# A minibinder against the RlpA SPOR domain

A surface that mixes hydrocarbon with charged and polar groups poses a chemical problem: a binder must cover the greasy parts without stripping water from polar groups that it cannot pair. Here that surface belonged to the SPOR domain of the endolytic peptidoglycan transglycosylase RlpA from Helicobacter pylori.

Target sequence: SVSGGKFSLQMGAFRNQIGAQTLADKLQAENKNYSVKVAFKDDLYKVLVQGFQSEEEARDFMKKYNQNAVLTRE

Starting minibinder, 93 residues: MSVKEKILEVEKEIREILKKIAKRYDPKTMRQARKMLRETYRKAKKGKLTYEEGMDFAIFLLGNFTKEKELQDAAVRWWKLVKKLMAERKAAQ

This is the structural model for those sequences.
């Protein structure tokens, strides 16, 4: 089955939660097939987009929104 | 002061902050920040600023200048005022 190998993108890191939540809300509203959440780590509010099935899919998302996003395998 | 006038005053404050911090940031980032500031100021003054344009500028400032407390505080105040302006416009329709 195809159940593992999900990728996530960190689309931004904010010291202010309002910034992170605003970006997360925008991304979620525009992208119903992905999970968008805000996680607090290392003193930053990080906006994470999850649900990519391949690196190519994640990199296409980066091209549309933020080419400086950080790709993570989790 | 009206909400619109308050927005324009905070934009003037943001302009001055951007001048103070400019040498600490990549010139491309600063050019984009100044472009967005000019565009949102012009549209706010004409009563044509959209929610999406306000949202995009707030995200840009809060995300690209995370270490600049003065700018962060101004951007939050600005964004709250923009949302208030949008609510006033909707109520008037």

All structures and outcomes here were computed predictions, not laboratory measurements.

In the starting model, the binder's third helix lay against a target helix bearing Ile18, Gly19, Thr22, Leu23, Lys26 and Glu30, and also reached the target's strand residue Phe14 and loop residue Asn16. A binder loop met target Arg15, while the fourth helix touched target Ile18 and Thr22.

## The nonpolar faces of helices 3 and 4

A first look at I59N suggested that it badly hurt predicted binding. Binder Ile59 had nestled against target Phe14, Thr22 and Leu23, but with asparagine the binder could not be placed reliably. An amide is costly to bury without hydrogen-bond partners, and it probably fitted this largely nonpolar patch poorly.

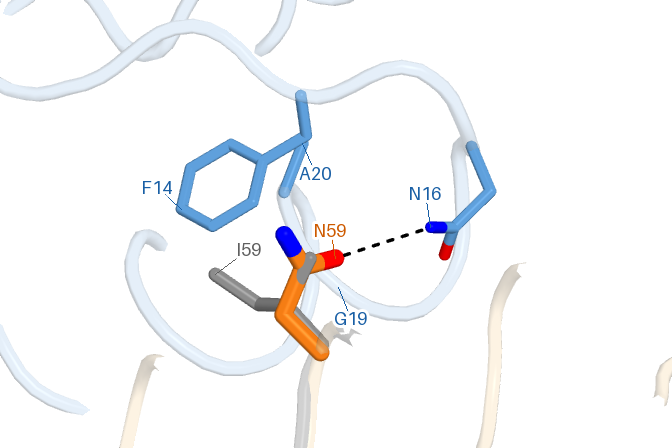
I59N near target Phe14, Asn16 and Gly19, with the old binder laid onto the new pose, the old side chain gray, the new one orange and target residues blue. Dashes in these pictures mark polar contacts in a single prediction; only those that persist from model to model count as bonds in the text.

Once W79S was made, the modelled interaction was undermined. Binder Trp79 had rested on target Thr22, whereas serine found no lasting contact. Binder Met55 also lost target Lys26, and gains at target Arg15 and Asn16 did not compensate. Serine was probably too short to reach across from helix 4.

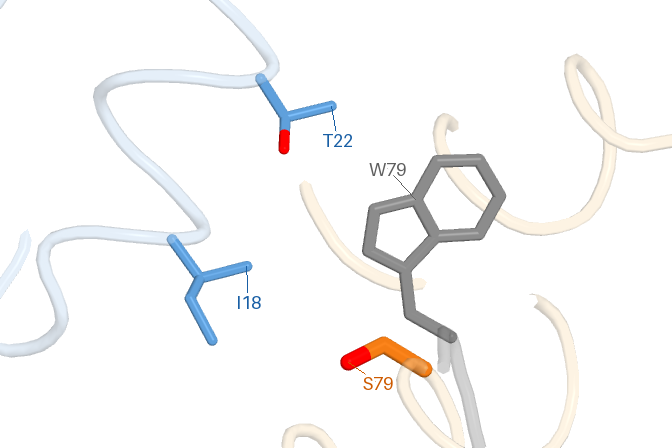
W79S beside target Ile18 and Thr22.

Predicted binding, given I59S/L62Q, dropped steeply. Binder Leu62 had covered target Phe14, Asn16 and Gly19, adjoining the patch under binder Ile59. With both positions polar, no dependable pose emerged. Loss of a continuous hydrophobic surface was the likely cause, although neither substitution's share could be separated.

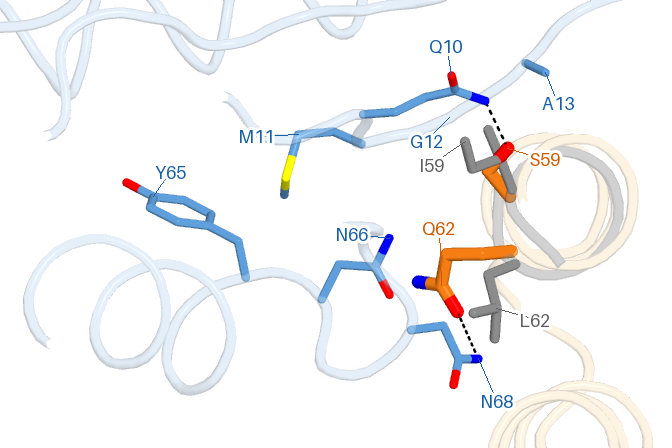
I59S/L62Q, with the old binder overlaid on the new pose, near target Gln10, Met11, Ala13 and Tyr65.

Under V76I, computed binding was worse. Binder Val76 had touched target Ile18, while isoleucine met target Asn16 instead. Binder Thr66 also exchanged its packing against target Arg15 for a backbone hydrogen bond. Even one added carbon may have shifted how helix 4 sat.

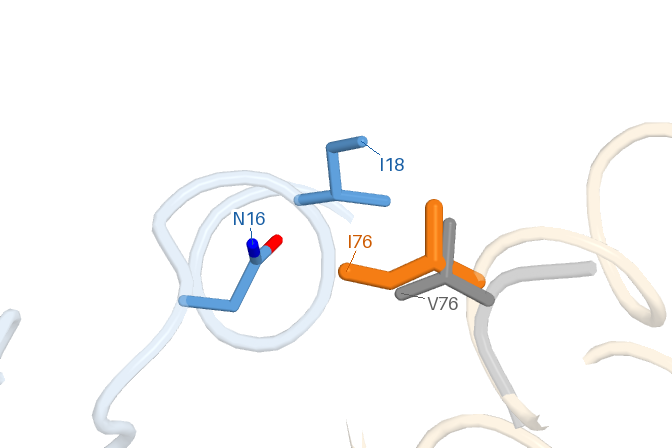
V76I with target Asn16 and Ile18.

Next came W79Y, which left predicted binding about the same. Tyrosine leaned on target Ile18 where tryptophan had met target Thr22, and binder Thr66 moved its packing from target Arg15 to Phe14. Taken with the serine result, this suggested that either large aromatic ring could bridge the gap. The starting design remained the running best.

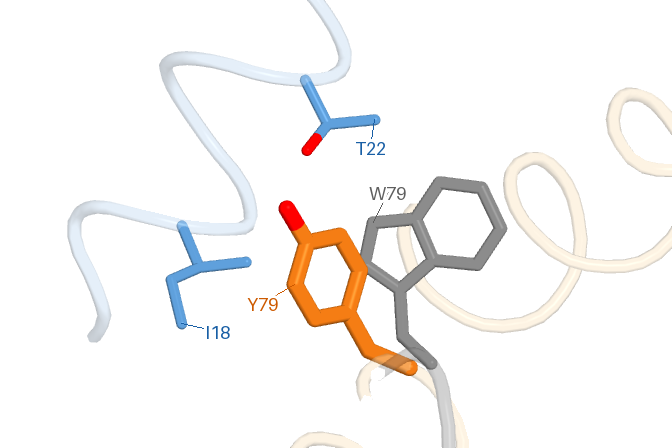
W79Y with target Ile18 and Thr22.

## The polar rim

G63K against the running best gave the predicted advantage to the variant. Binder Gly63 had only grazed target Ala13 and Phe14. Lysine lay against Phe14 and hydrogen-bonded to the backbone of target Met11. Its hydrocarbon stem and polar tip plausibly suited a spot with both a ring and accessible backbone. G63K was carried forward.

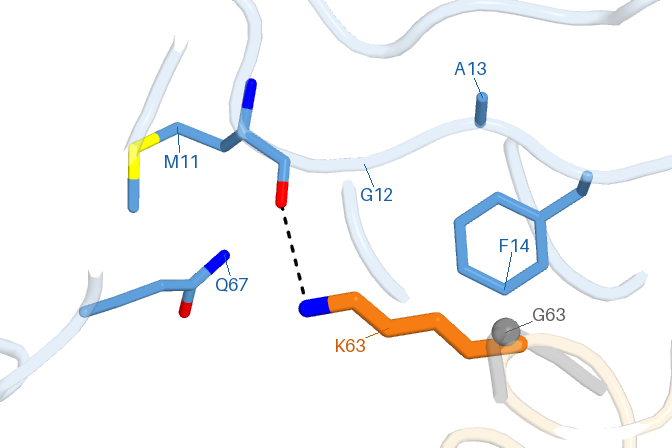
G63K among target Met11, Gly12, Ala13, Phe14 and Gln67.

On a quick assessment, Q72N seemed neutral for predicted binding. Both amides merely brushed target Asn16. Binder Thr66 gained a hydrogen bond to the backbone of target Arg15, and binder Lys67 came against that arginine despite their like charges, while binder Met55 lost target Thr22. These changes may have cancelled, and the substitution was not kept.

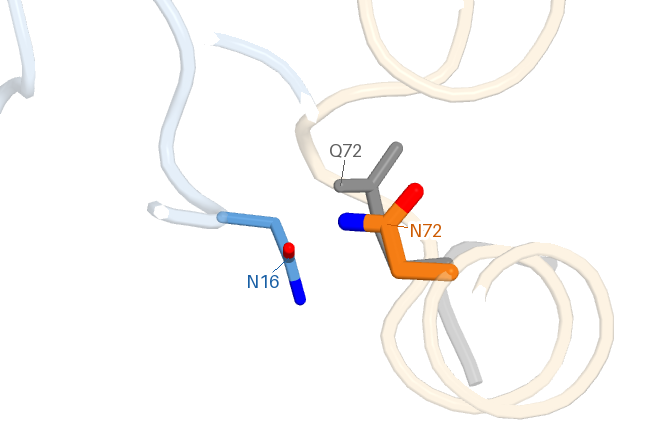
Q72N beside target Asn16.

Once M55R/K63G was made, the modelled interaction was strengthened, and this variant became the running best. Binder Arg55 lay along target Thr22 and Lys26 as methionine had, although it brought positive charge near that lysine. Restoring binder Gly63 gave up the hydrogen bond to target Met11.

The design now differed from the start only by M55R, so arginine accounted for the gain over the starting sequence. The contacts in this model did not explain why.

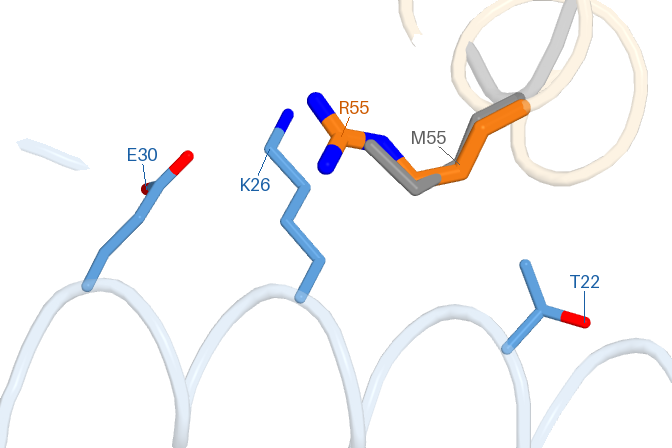
M55R with target Thr22, Lys26 and Glu30.

Predicted binding, given Q72N on this new background, rose slightly, and the substitution was kept. Binder Asn72 still scarcely reached target Asn16, but binder Leu62 gained packing against that residue, so any benefit may have been indirect. A small effect can depend on the surrounding sequence.

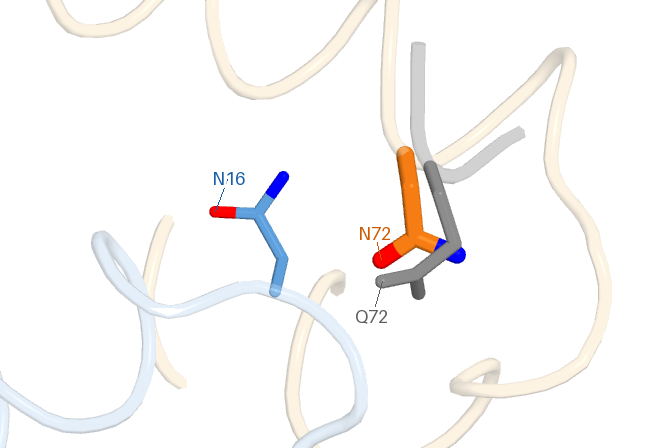
Q72N and target Asn16.

Under V10A/R55M, computed binding was worse. Binder position 10, in helix 1, made no persistent target contact with either side chain. In the running best, binder Arg55 now showed a salt bridge to target Glu30; methionine kept the packing on target Thr22 and Lys26 but could not pair with the acid. That loss was a plausible cause, though an effect of V10A on the binder's own fold could not be excluded.

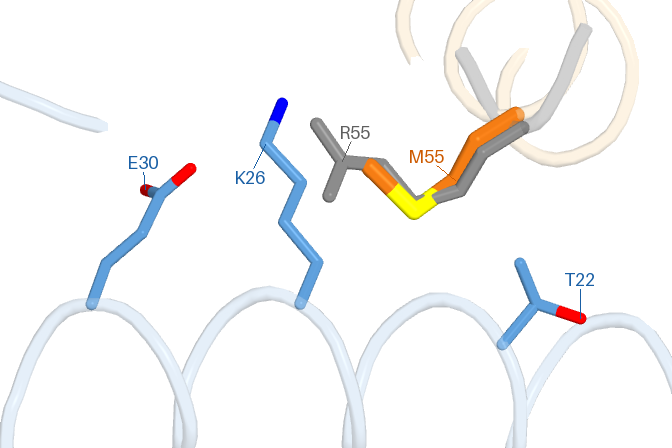
R55M with target Thr22, Lys26 and Glu30.

## The central patch and the helix behind it

Then came L62S, which greatly hurt predicted binding. Serine still touched target Phe14 but lost leucine's contacts with target Asn16 and Gly19. Binder Arg55 also parted from target Glu30, and binder Val76 from target Ile18. New hydrogen bonds to target Arg15 and Asn16 did not make up the difference, suggesting that leucine's nonpolar bulk helped seat both helices.

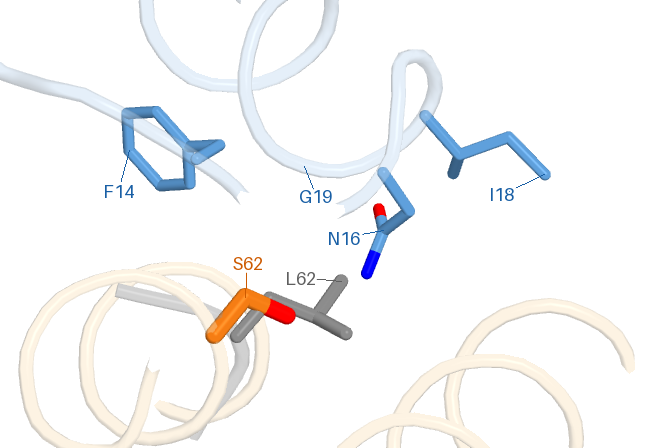
L62S with target Phe14, Asn16, Ile18 and Gly19.

K6Q against the running best was a predicted tie, and it was not adopted. Neither lysine nor glutamine at this helix 1 position held a contact with the target, which probably explained why removing the charge mattered little.

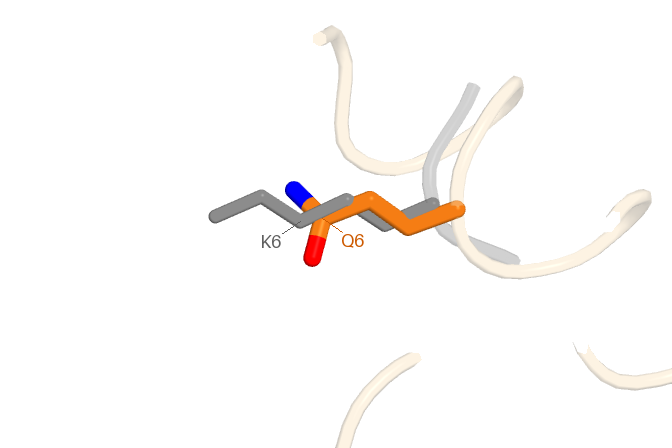
K6Q, with no target residue near enough to draw.

A brief look at V76F/W79Q indicated severe harm to predicted binding. Binder Val76 had met target Ile18, and binder Trp79 had both covered and hydrogen-bonded to target Thr22. The variant had no trustworthy docking arrangement. Phenylalanine may have crowded a small space while glutamine removed a broad ring, but neither was tested alone.

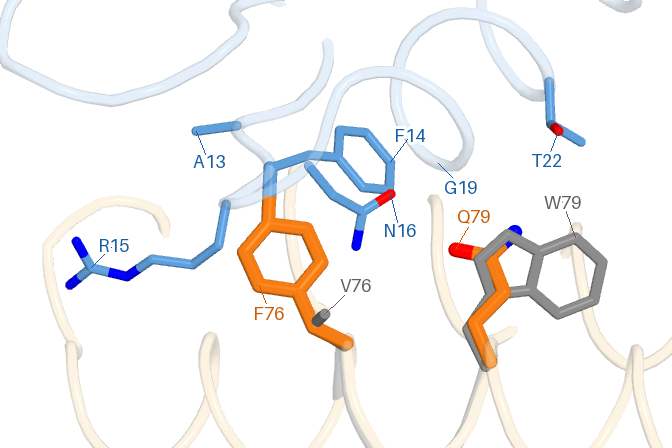
V76F/W79Q, with the old binder overlaid on the new pose, near target Phe14, Arg15, Asn16 and Thr22.

Once L62I/V76N was made, the modelled interaction was badly undermined and the binder's placement became uncertain. Isoleucine branches closer to the backbone than leucine, which may have spoiled the fit over target Phe14 and Gly19. Asparagine put a polar group where valine had met target Ile18. Either or both could have been responsible.

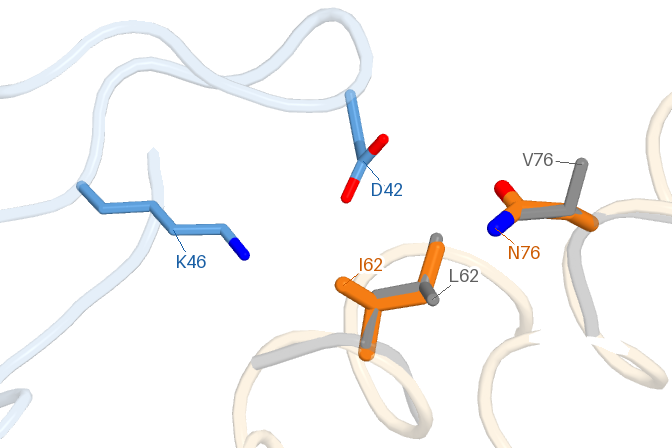
L62I/V76N, with the old binder overlaid on the new pose, near target Asp42 and Lys46.

Predicted binding, given I59L, fell sharply. In the running best, binder Ile59 touched target Thr22, Leu23 and Lys26. Leucine kept the first two but met target Phe14 instead of Lys26, and the salt bridge between binder Arg55 and target Glu30 disappeared. Because these side chains are isomers, the result pointed to shape as a requirement beyond hydrophobicity.

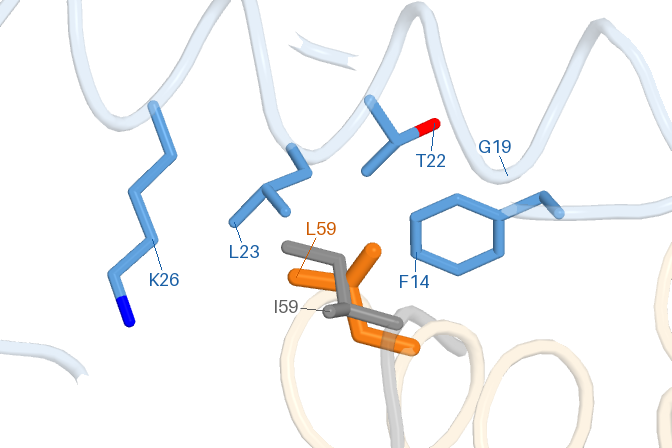
I59L with target Phe14, Thr22, Leu23 and Lys26.

Under I59F/K67N, computed binding was far worse, with no convincing pose. Asparagine in the binder loop removed a like charge near target Arg15, but also the lysine stem that had packed against it. Phenylalanine may have been too bulky beside target Thr22 and Leu23. That would fit the sensitivity of binder position 59, although this pair could not establish it.

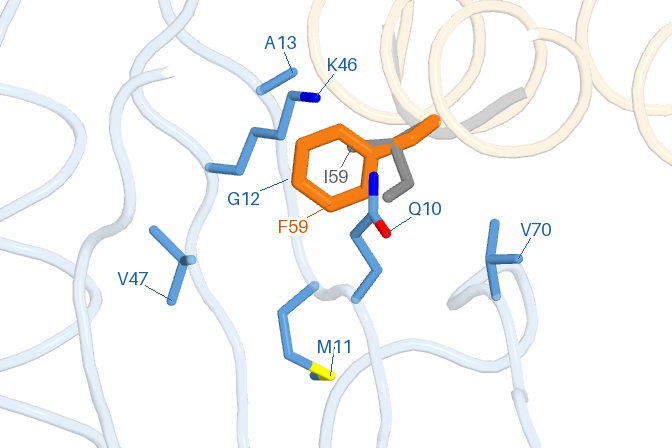
I59F, with the old binder overlaid on the new pose, near target Gln10, Met11, Lys46 and Val47.

## The interface as a whole

The overall best design carried M55R/Q72N. It had a confidently modelled interface and was predicted to bind far better than the start.

Final sequence: MSVKEKILEVEKEIREILKKIAKRYDPKTMRQARKMLRETYRKAKKGKLTYEEGRDFAIFLLGNFTKEKELNDAAVRWWKLVKKLMAERKAAQ

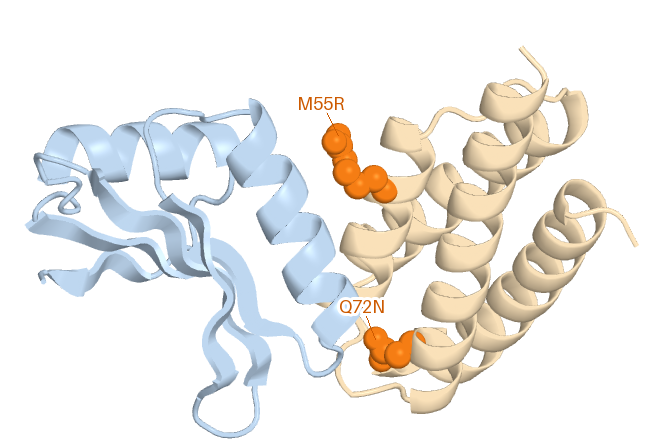
The final complex, with the target pale blue, the binder pale orange and side chains that differ from the start as orange spheres.

The predictions favored a closely fitted nonpolar center, with binder Ile59 against target Thr22 and Leu23 and binder Leu62 over target Phe14, Asn16 and Gly19. On helix 4, they favored compact Val76 against target Ile18 and a large aromatic residue, tryptophan or tyrosine, at position 79.

At the rim, they favored binder Arg55, long enough to pack along the target helix and reach Glu30. Beside it, binder Asp56, which was never varied, paired with target Lys26. Binder Asn72 offered a slight, background-dependent gain, and binder Lys63 helped alone but was never combined with Arg55.

The changes to avoid, by these predictions, were polar replacements at binder positions 59 and 62, a small residue at 79, and even seemingly conservative changes of shape at 59 and 76.